Student: What is the target, and where does the binder sit on it?

Tutor: It is a sugar-phosphate isomerase of the RpiB/LacA/LacB family, from Eubacteriales. The site spans a helix, nearby strands and their adjoining loops. All structures and binding effects here are predictions, and none is a measurement.

Student: Here is the target sequence: MKIGIGSDKSGFLLKEEIKKYLEKEGHEVFDVGTTDVNDVKPYYVGAVNVSKGLQEKAFDKGVLICGTGAGVSIVANTFKGVYAVASESIYSARMATIINGANCLCMGGWIVTPEVGVQMVKAFLSAKRFEDCEGWRIKWLSNADKEVSKIENQNIKD

And this is the starting minibinder: MSKQRKVFNKFLKVLNKANKKYAKLAEIAERKYGRKGMRRVLRKLSRIQDRLFRILRIKLEKA

How do they meet?

Tutor: The binder's first helix lies by the target's strand residues Glu28 to Phe30 and the loop residue Val32. Its second helix covers the target's helix from Asn49 to Glu56 and the loop from Lys57 to Phe59, and also reaches Lys2 and Phe30. This design is the current lead, against which a candidate is judged until another replaces it.

Student: What does p.Leu56Trp do in the binder's second helix?

Tutor: Predicted binding is greatly reduced. Leu56 rests against the target's Ala58, whereas the tryptophan candidate has no reliable docked position. Its large double ring may not fit there, though without a trustworthy structure that is only an inference.

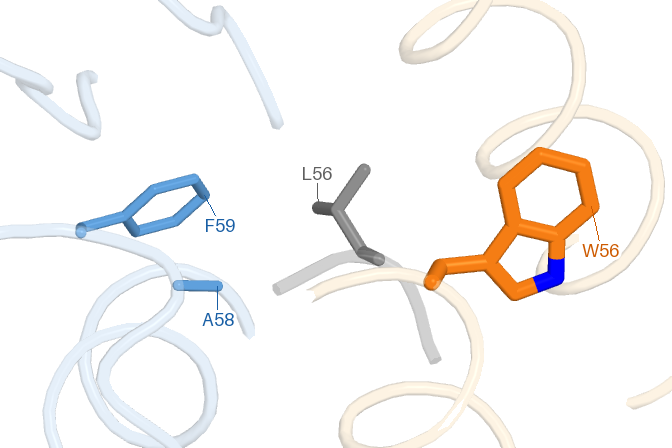
The p.Leu56Trp candidate is laid onto the earlier pose near target Ala58 and Phe59, with the old side chain gray, the new one orange and target residues blue. Each close-up shows one of several predicted models, with close polar atoms joined by dashes; the text counts only contacts that most of the models share.

Student: And p.Arg54Leu, in the same helix?

Tutor: That greatly reduces predicted binding too. The binder's Arg54 forms a salt bridge with the target's Glu56, and with leucine the binder cannot be placed with confidence. A hydrocarbon side chain cannot pair with a carboxylate, so the lost charge is a plausible cause.

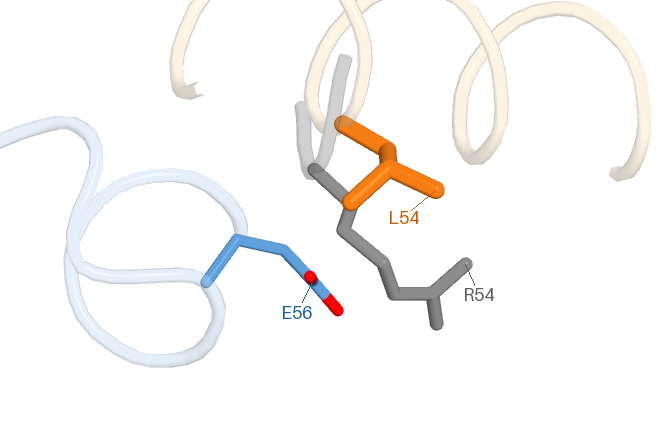
The p.Arg54Leu substitution is shown with target Glu56.

Student: How does p.Arg57Phe fare?

Tutor: Predicted binding is sharply reduced. The binder's Arg57 donates a hydrogen bond to the backbone of target Glu56 and lies along Lys57 and Ala58. Phenylalanine offers a nonpolar surface but no donor, which may be why no dependable binding arrangement emerges.

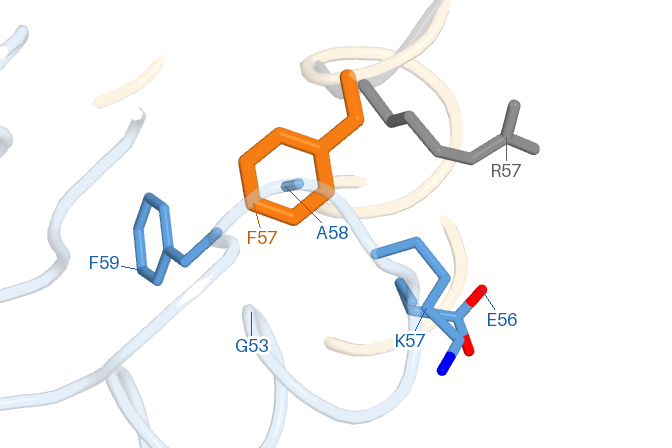
The p.Arg57Phe candidate is laid onto the earlier pose beside target Glu56, Lys57 and Ala58.

Student: What about p.Asp50Thr, also in the second helix?

Tutor: Predicted binding is improved. The binder's Asp50 makes a salt bridge with target Lys52, but sits close to the equally negative Glu56. Neutral threonine hydrogen-bonds to Lys52 and settles against Glu56. Relieving the repulsion seems to be worth more than the salt bridge. This candidate becomes the current lead.

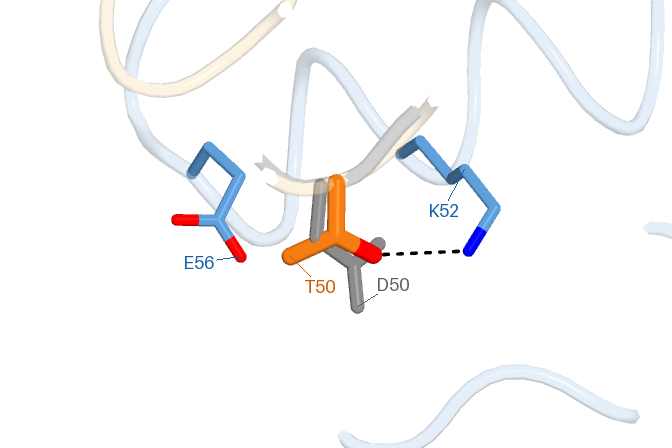
The p.Asp50Thr substitution is shown with target Lys52 and Glu56.

Student: With Thr50 in place, what comes of p.Gln4Ser in the first helix?

Tutor: It improves predicted binding. Both glutamine and serine hydrogen-bond to the target's Glu28, so the contacts do not explain the gain. The current lead now carries Ser4 and Thr50.

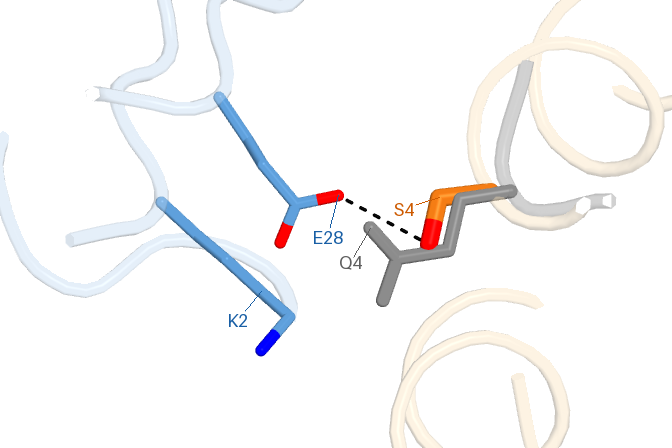
The p.Gln4Ser substitution is shown with target Lys2 and Glu28.

Student: Back in the second helix, what does p.Leu56Ile do?

Tutor: Predicted binding is greatly reduced. Isoleucine only grazes target Ala58, where leucine sits snugly. The binder's Arg5 gains a salt bridge with target Glu23, but the hydrogen bonds from Ser4 to Glu28 and from Arg57 to the Glu56 backbone disappear. Isoleucine has leucine's size but branches nearer the backbone. Taken with the tryptophan result, this suggests that shape matters here, beyond being hydrophobic.

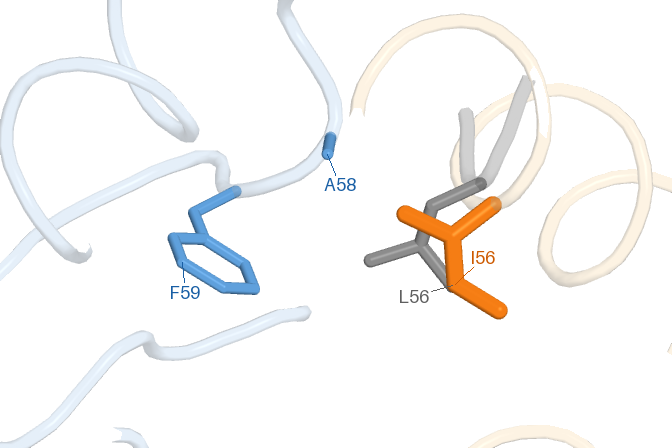
The p.Leu56Ile substitution is shown with target Ala58 and Phe59.

Student: What happens with p.Phe8Tyr in the first helix?

Tutor: There is a large reduction in predicted binding. The binder's Phe8 nestles against target Phe30 and Val32, while the tyrosine candidate finds no convincing position. The added hydroxyl may be hard to accommodate on this nonpolar patch, through either its bulk or its polarity.

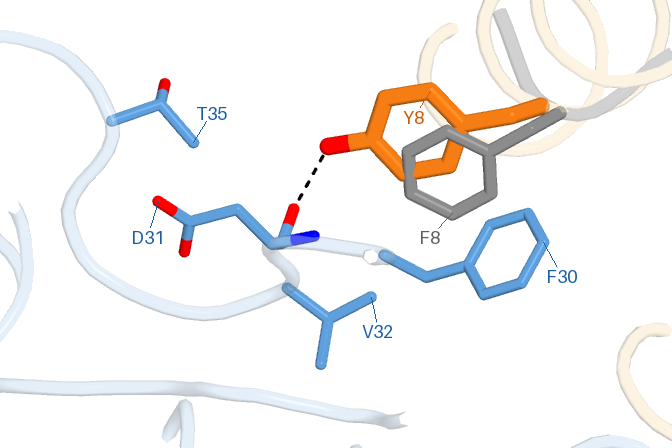
The p.Phe8Tyr substitution is shown with target Phe30, Asp31, Val32 and Thr35.

Student: And p.Phe8Gln?

Tutor: Again, predicted binding is greatly reduced. Glutamine still touches target Phe30 but loses Val32. The binder's Leu56 gains contact with Phe30, while its Arg5 loses a hydrogen bond to the backbone of target Val29. A slim polar chain probably cannot cover the patch as the ring does.

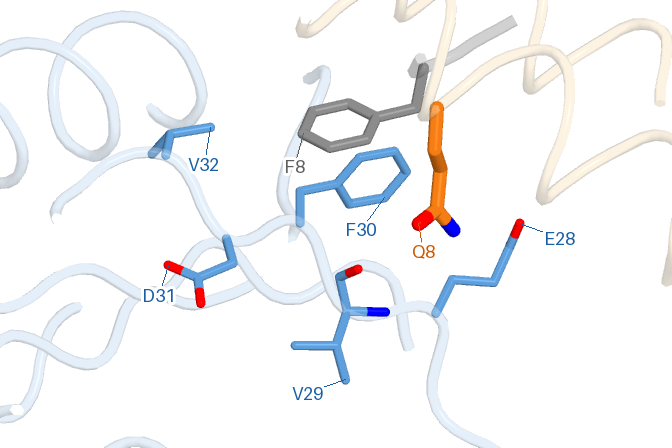
The p.Phe8Gln substitution is shown with the target stretch from Glu28 to Val32.

Student: What is the effect of p.Ser4Ala?

Tutor: Predicted binding is essentially unchanged. Alanine lacks the hydroxyl that bonds to target Glu28 and merely brushes that residue, so the hydrogen bond appears to contribute little. The current lead keeps Ser4.

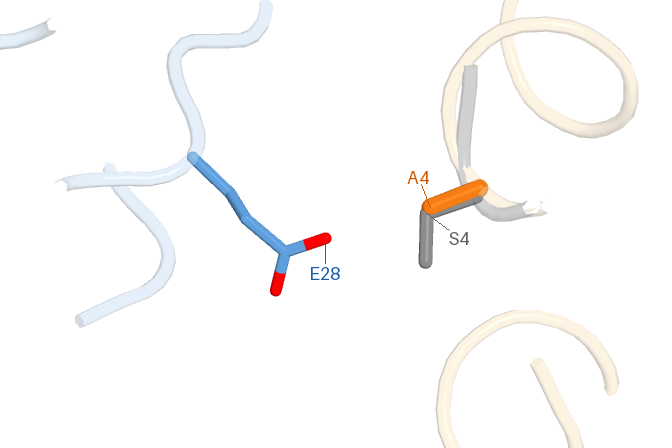
The p.Ser4Ala substitution is shown with target Glu28.

Student: How about p.Leu60Met, near the end of the second helix?

Tutor: Predicted binding is reduced. Methionine keeps leucine's contacts with target Lys2 and Phe30 and adds Ala58, so lost contacts are not the explanation. Its more flexible chain may cost more to hold in place. Leu60 stays.

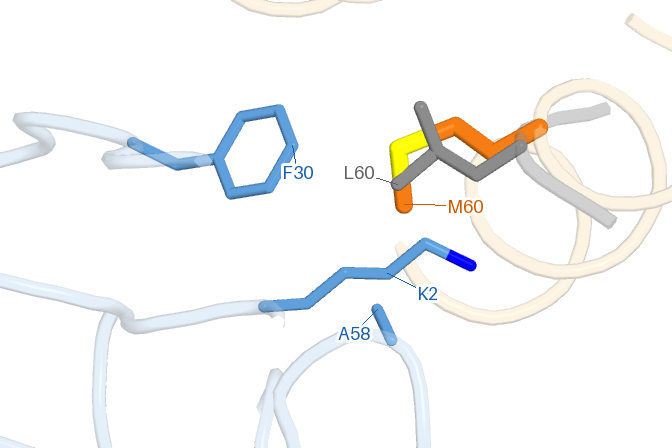
The p.Leu60Met substitution is shown with target Lys2, Phe30 and Ala58.

Student: Where does p.Phe53Tyr, in that same helix, leave us?

Tutor: With greatly reduced predicted binding. The binder's Phe53 lies among target Asn49, Lys52, Gly53, Glu56 and Phe59. Tyrosine retains them all and adds a hydrogen bond to the Asn49 backbone, so the contacts alone do not account for the drop. Perhaps fitting the hydroxyl in and stripping away its water costs more than the bond returns.

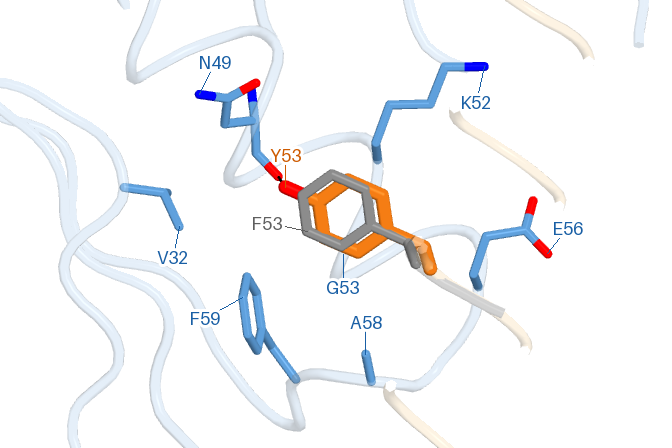
The p.Phe53Tyr substitution is shown with target Asn49, Lys52, Gly53, Glu56 and Phe59.

Student: What does p.Phe8Arg do?

Tutor: It greatly reduces predicted binding. Arginine touches target Phe30 and hydrogen-bonds to the Val29 backbone, but the binder's Arg5 loses its own bond to that backbone. As with glutamine, the binder's Leu56 picks up Phe30 and position 8 loses Val32. A charged chain seems a poor stand-in for the nonpolar ring.

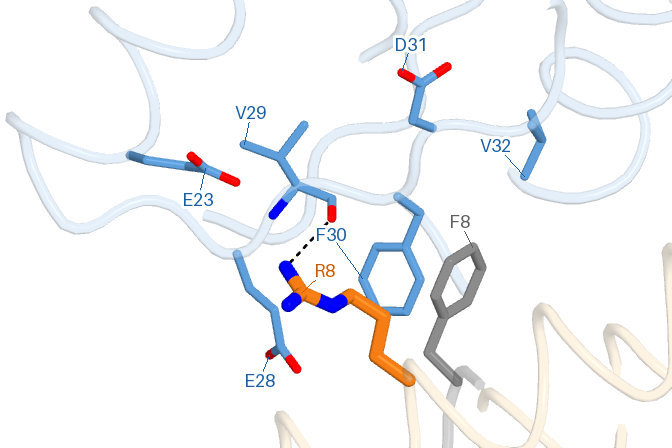
The p.Phe8Arg substitution is shown with target Val29, Phe30 and Val32 among their neighbors.

Student: And p.Phe8Val, which is nonpolar?

Tutor: Predicted binding is still greatly reduced, and the binder's placement becomes uncertain. Valine is probably too short to span target Phe30 and Val32. Together, the substitutions here suggest a need for both phenylalanine's reach and its wholly nonpolar ring.

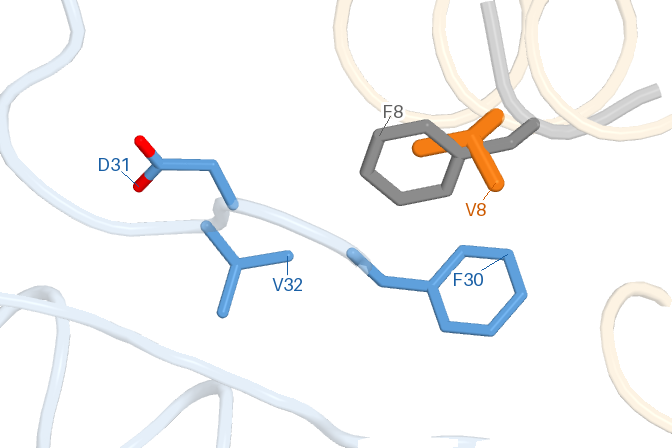
The p.Phe8Val substitution is shown with target Phe30, Asp31 and Val32.

Student: How does p.Phe53Asn turn out?

Tutor: Predicted binding is much reduced, with no credible docked arrangement. Small, polar asparagine is unlikely to replace the ring's broad contact over target Gly53 and its neighbors. Like tyrosine, it also brings a polar group to a spot that seems to prefer none.

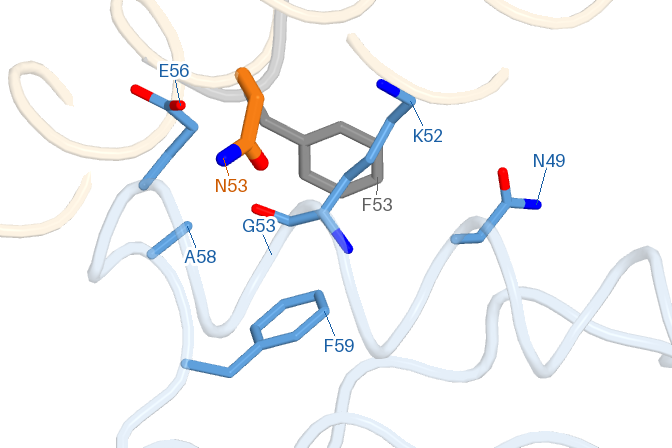
The p.Phe53Asn candidate is laid onto the earlier pose near target Asn49, Lys52, Gly53, Glu56 and Phe59.

Student: What about p.Asn19Gln in the first helix?

Tutor: Predicted binding is improved. Asparagine only skims target Asn49, and glutamine makes no lasting target contact, so the interface offers no clear reason. Glutamine generally suits a helix better and may steady the binder. The current lead now carries Ser4, Gln19 and Thr50.

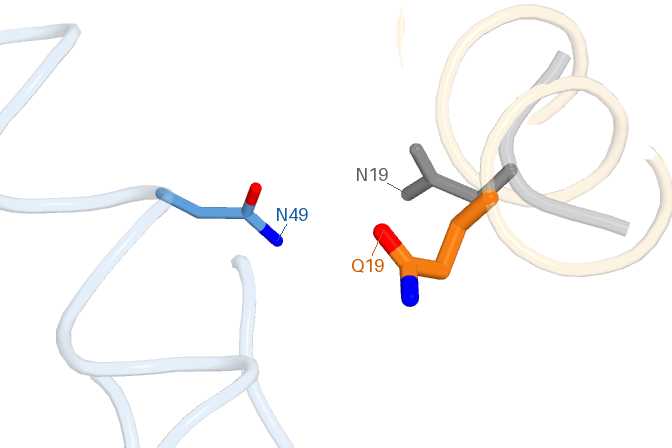
The p.Asn19Gln substitution is shown with target Asn49.

Student: What follows from p.Gln49Ala in the second helix?

Tutor: Predicted binding is reduced. Both glutamine and alanine touch target Lys52, and in this candidate the binder's Gln19 even gains a hydrogen bond to target Asn49. Alanine presumably offers less surface to the lysine's long chain, and the new bond does not compensate. The binder keeps Gln49.

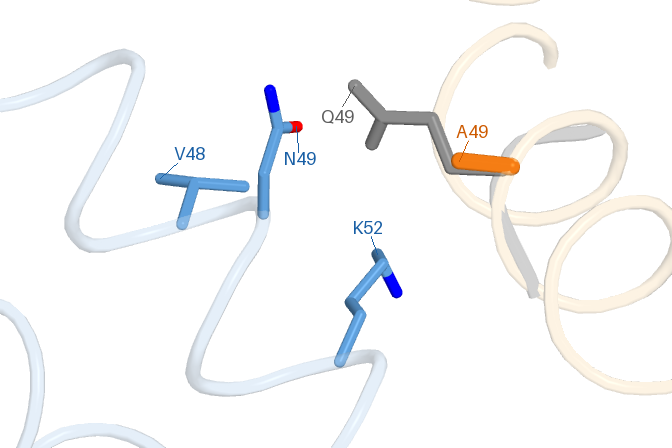
The p.Gln49Ala substitution is shown with target Val48, Asn49 and Lys52.

Student: And p.Ser4Lys?

Tutor: It leaves predicted binding about the same. Lysine replaces serine's hydrogen bond with a salt bridge to target Glu28 and lies against that residue, while the binder's Leu60 loses touch with target Lys2. These effects may cancel, or, as alanine suggests, bonding to Glu28 may matter little. Ser4 remains.

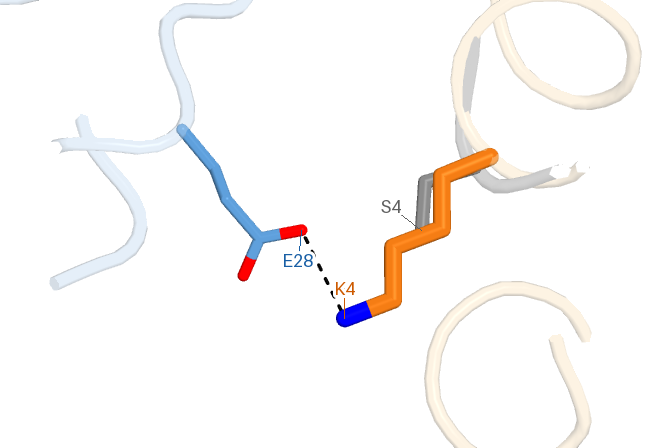
The p.Ser4Lys substitution is shown with target Glu28.

Student: What does p.Arg51Ala do in the second helix?

Tutor: Predicted binding is effectively unchanged. Neither arginine nor alanine keeps in contact with the target, which fits a position outside the interface. The current lead retains Arg51.

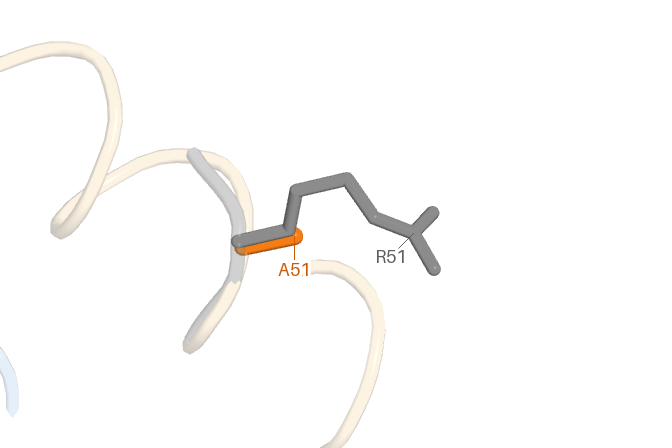
The p.Arg51Ala substitution is shown, with no target residue near enough to be drawn.

Student: Which design is best overall?

Tutor: The one combining p.Asp50Thr, p.Gln4Ser and p.Asn19Gln. Its predicted binding is greatly improved over the start, and its interface is modelled with confidence.

Its sequence is: MSKSRKVFNKFLKVLNKAQKKYAKLAEIAERKYGRKGMRRVLRKLSRIQTRLFRILRIKLEKA

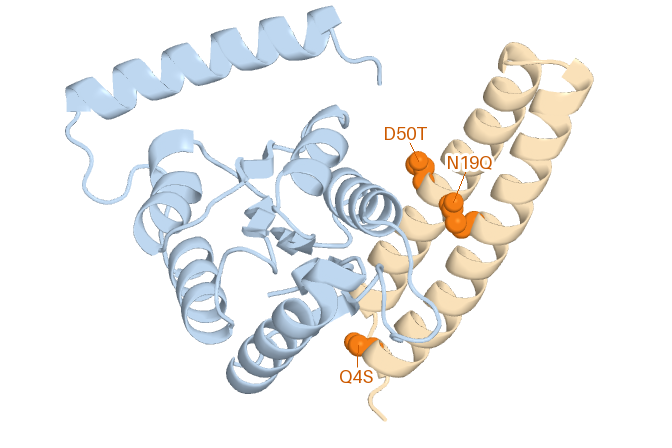
The whole final complex is shown with the target pale blue, the binder pale orange and the side chains that differ from the start as orange spheres.

Student: So what does this target want from a binder?

Tutor: The predictions favor closely fitted nonpolar side chains: Phe8 against target Phe30 and Val32, Phe53 over Gly53 and its neighbors, Leu56 against Ala58, and Leu60 against Lys2 and Phe30.

Around these, they favor Arg54 pairing with target Glu56, Arg57 bonding to that residue's backbone, and Gln49 alongside target Lys52. At binder position 50, neutral threonine suits the spot between Lys52 and Glu56. The binder's Arg5 and Ser46 also hydrogen-bond to the Val29 backbone and Lys52 respectively, and its Leu12 touches Val32, though no substitution tests these positions. Position 4 does about equally well with serine, alanine or lysine, position 51 tolerates alanine, and position 19 prefers glutamine to asparagine.

The predictions argue against a negative charge beside target Glu56, nonpolar replacements for Arg54 or Arg57, and reshaping the fitted leucines and phenylalanines, even by a hydroxyl that brings an extra hydrogen bond.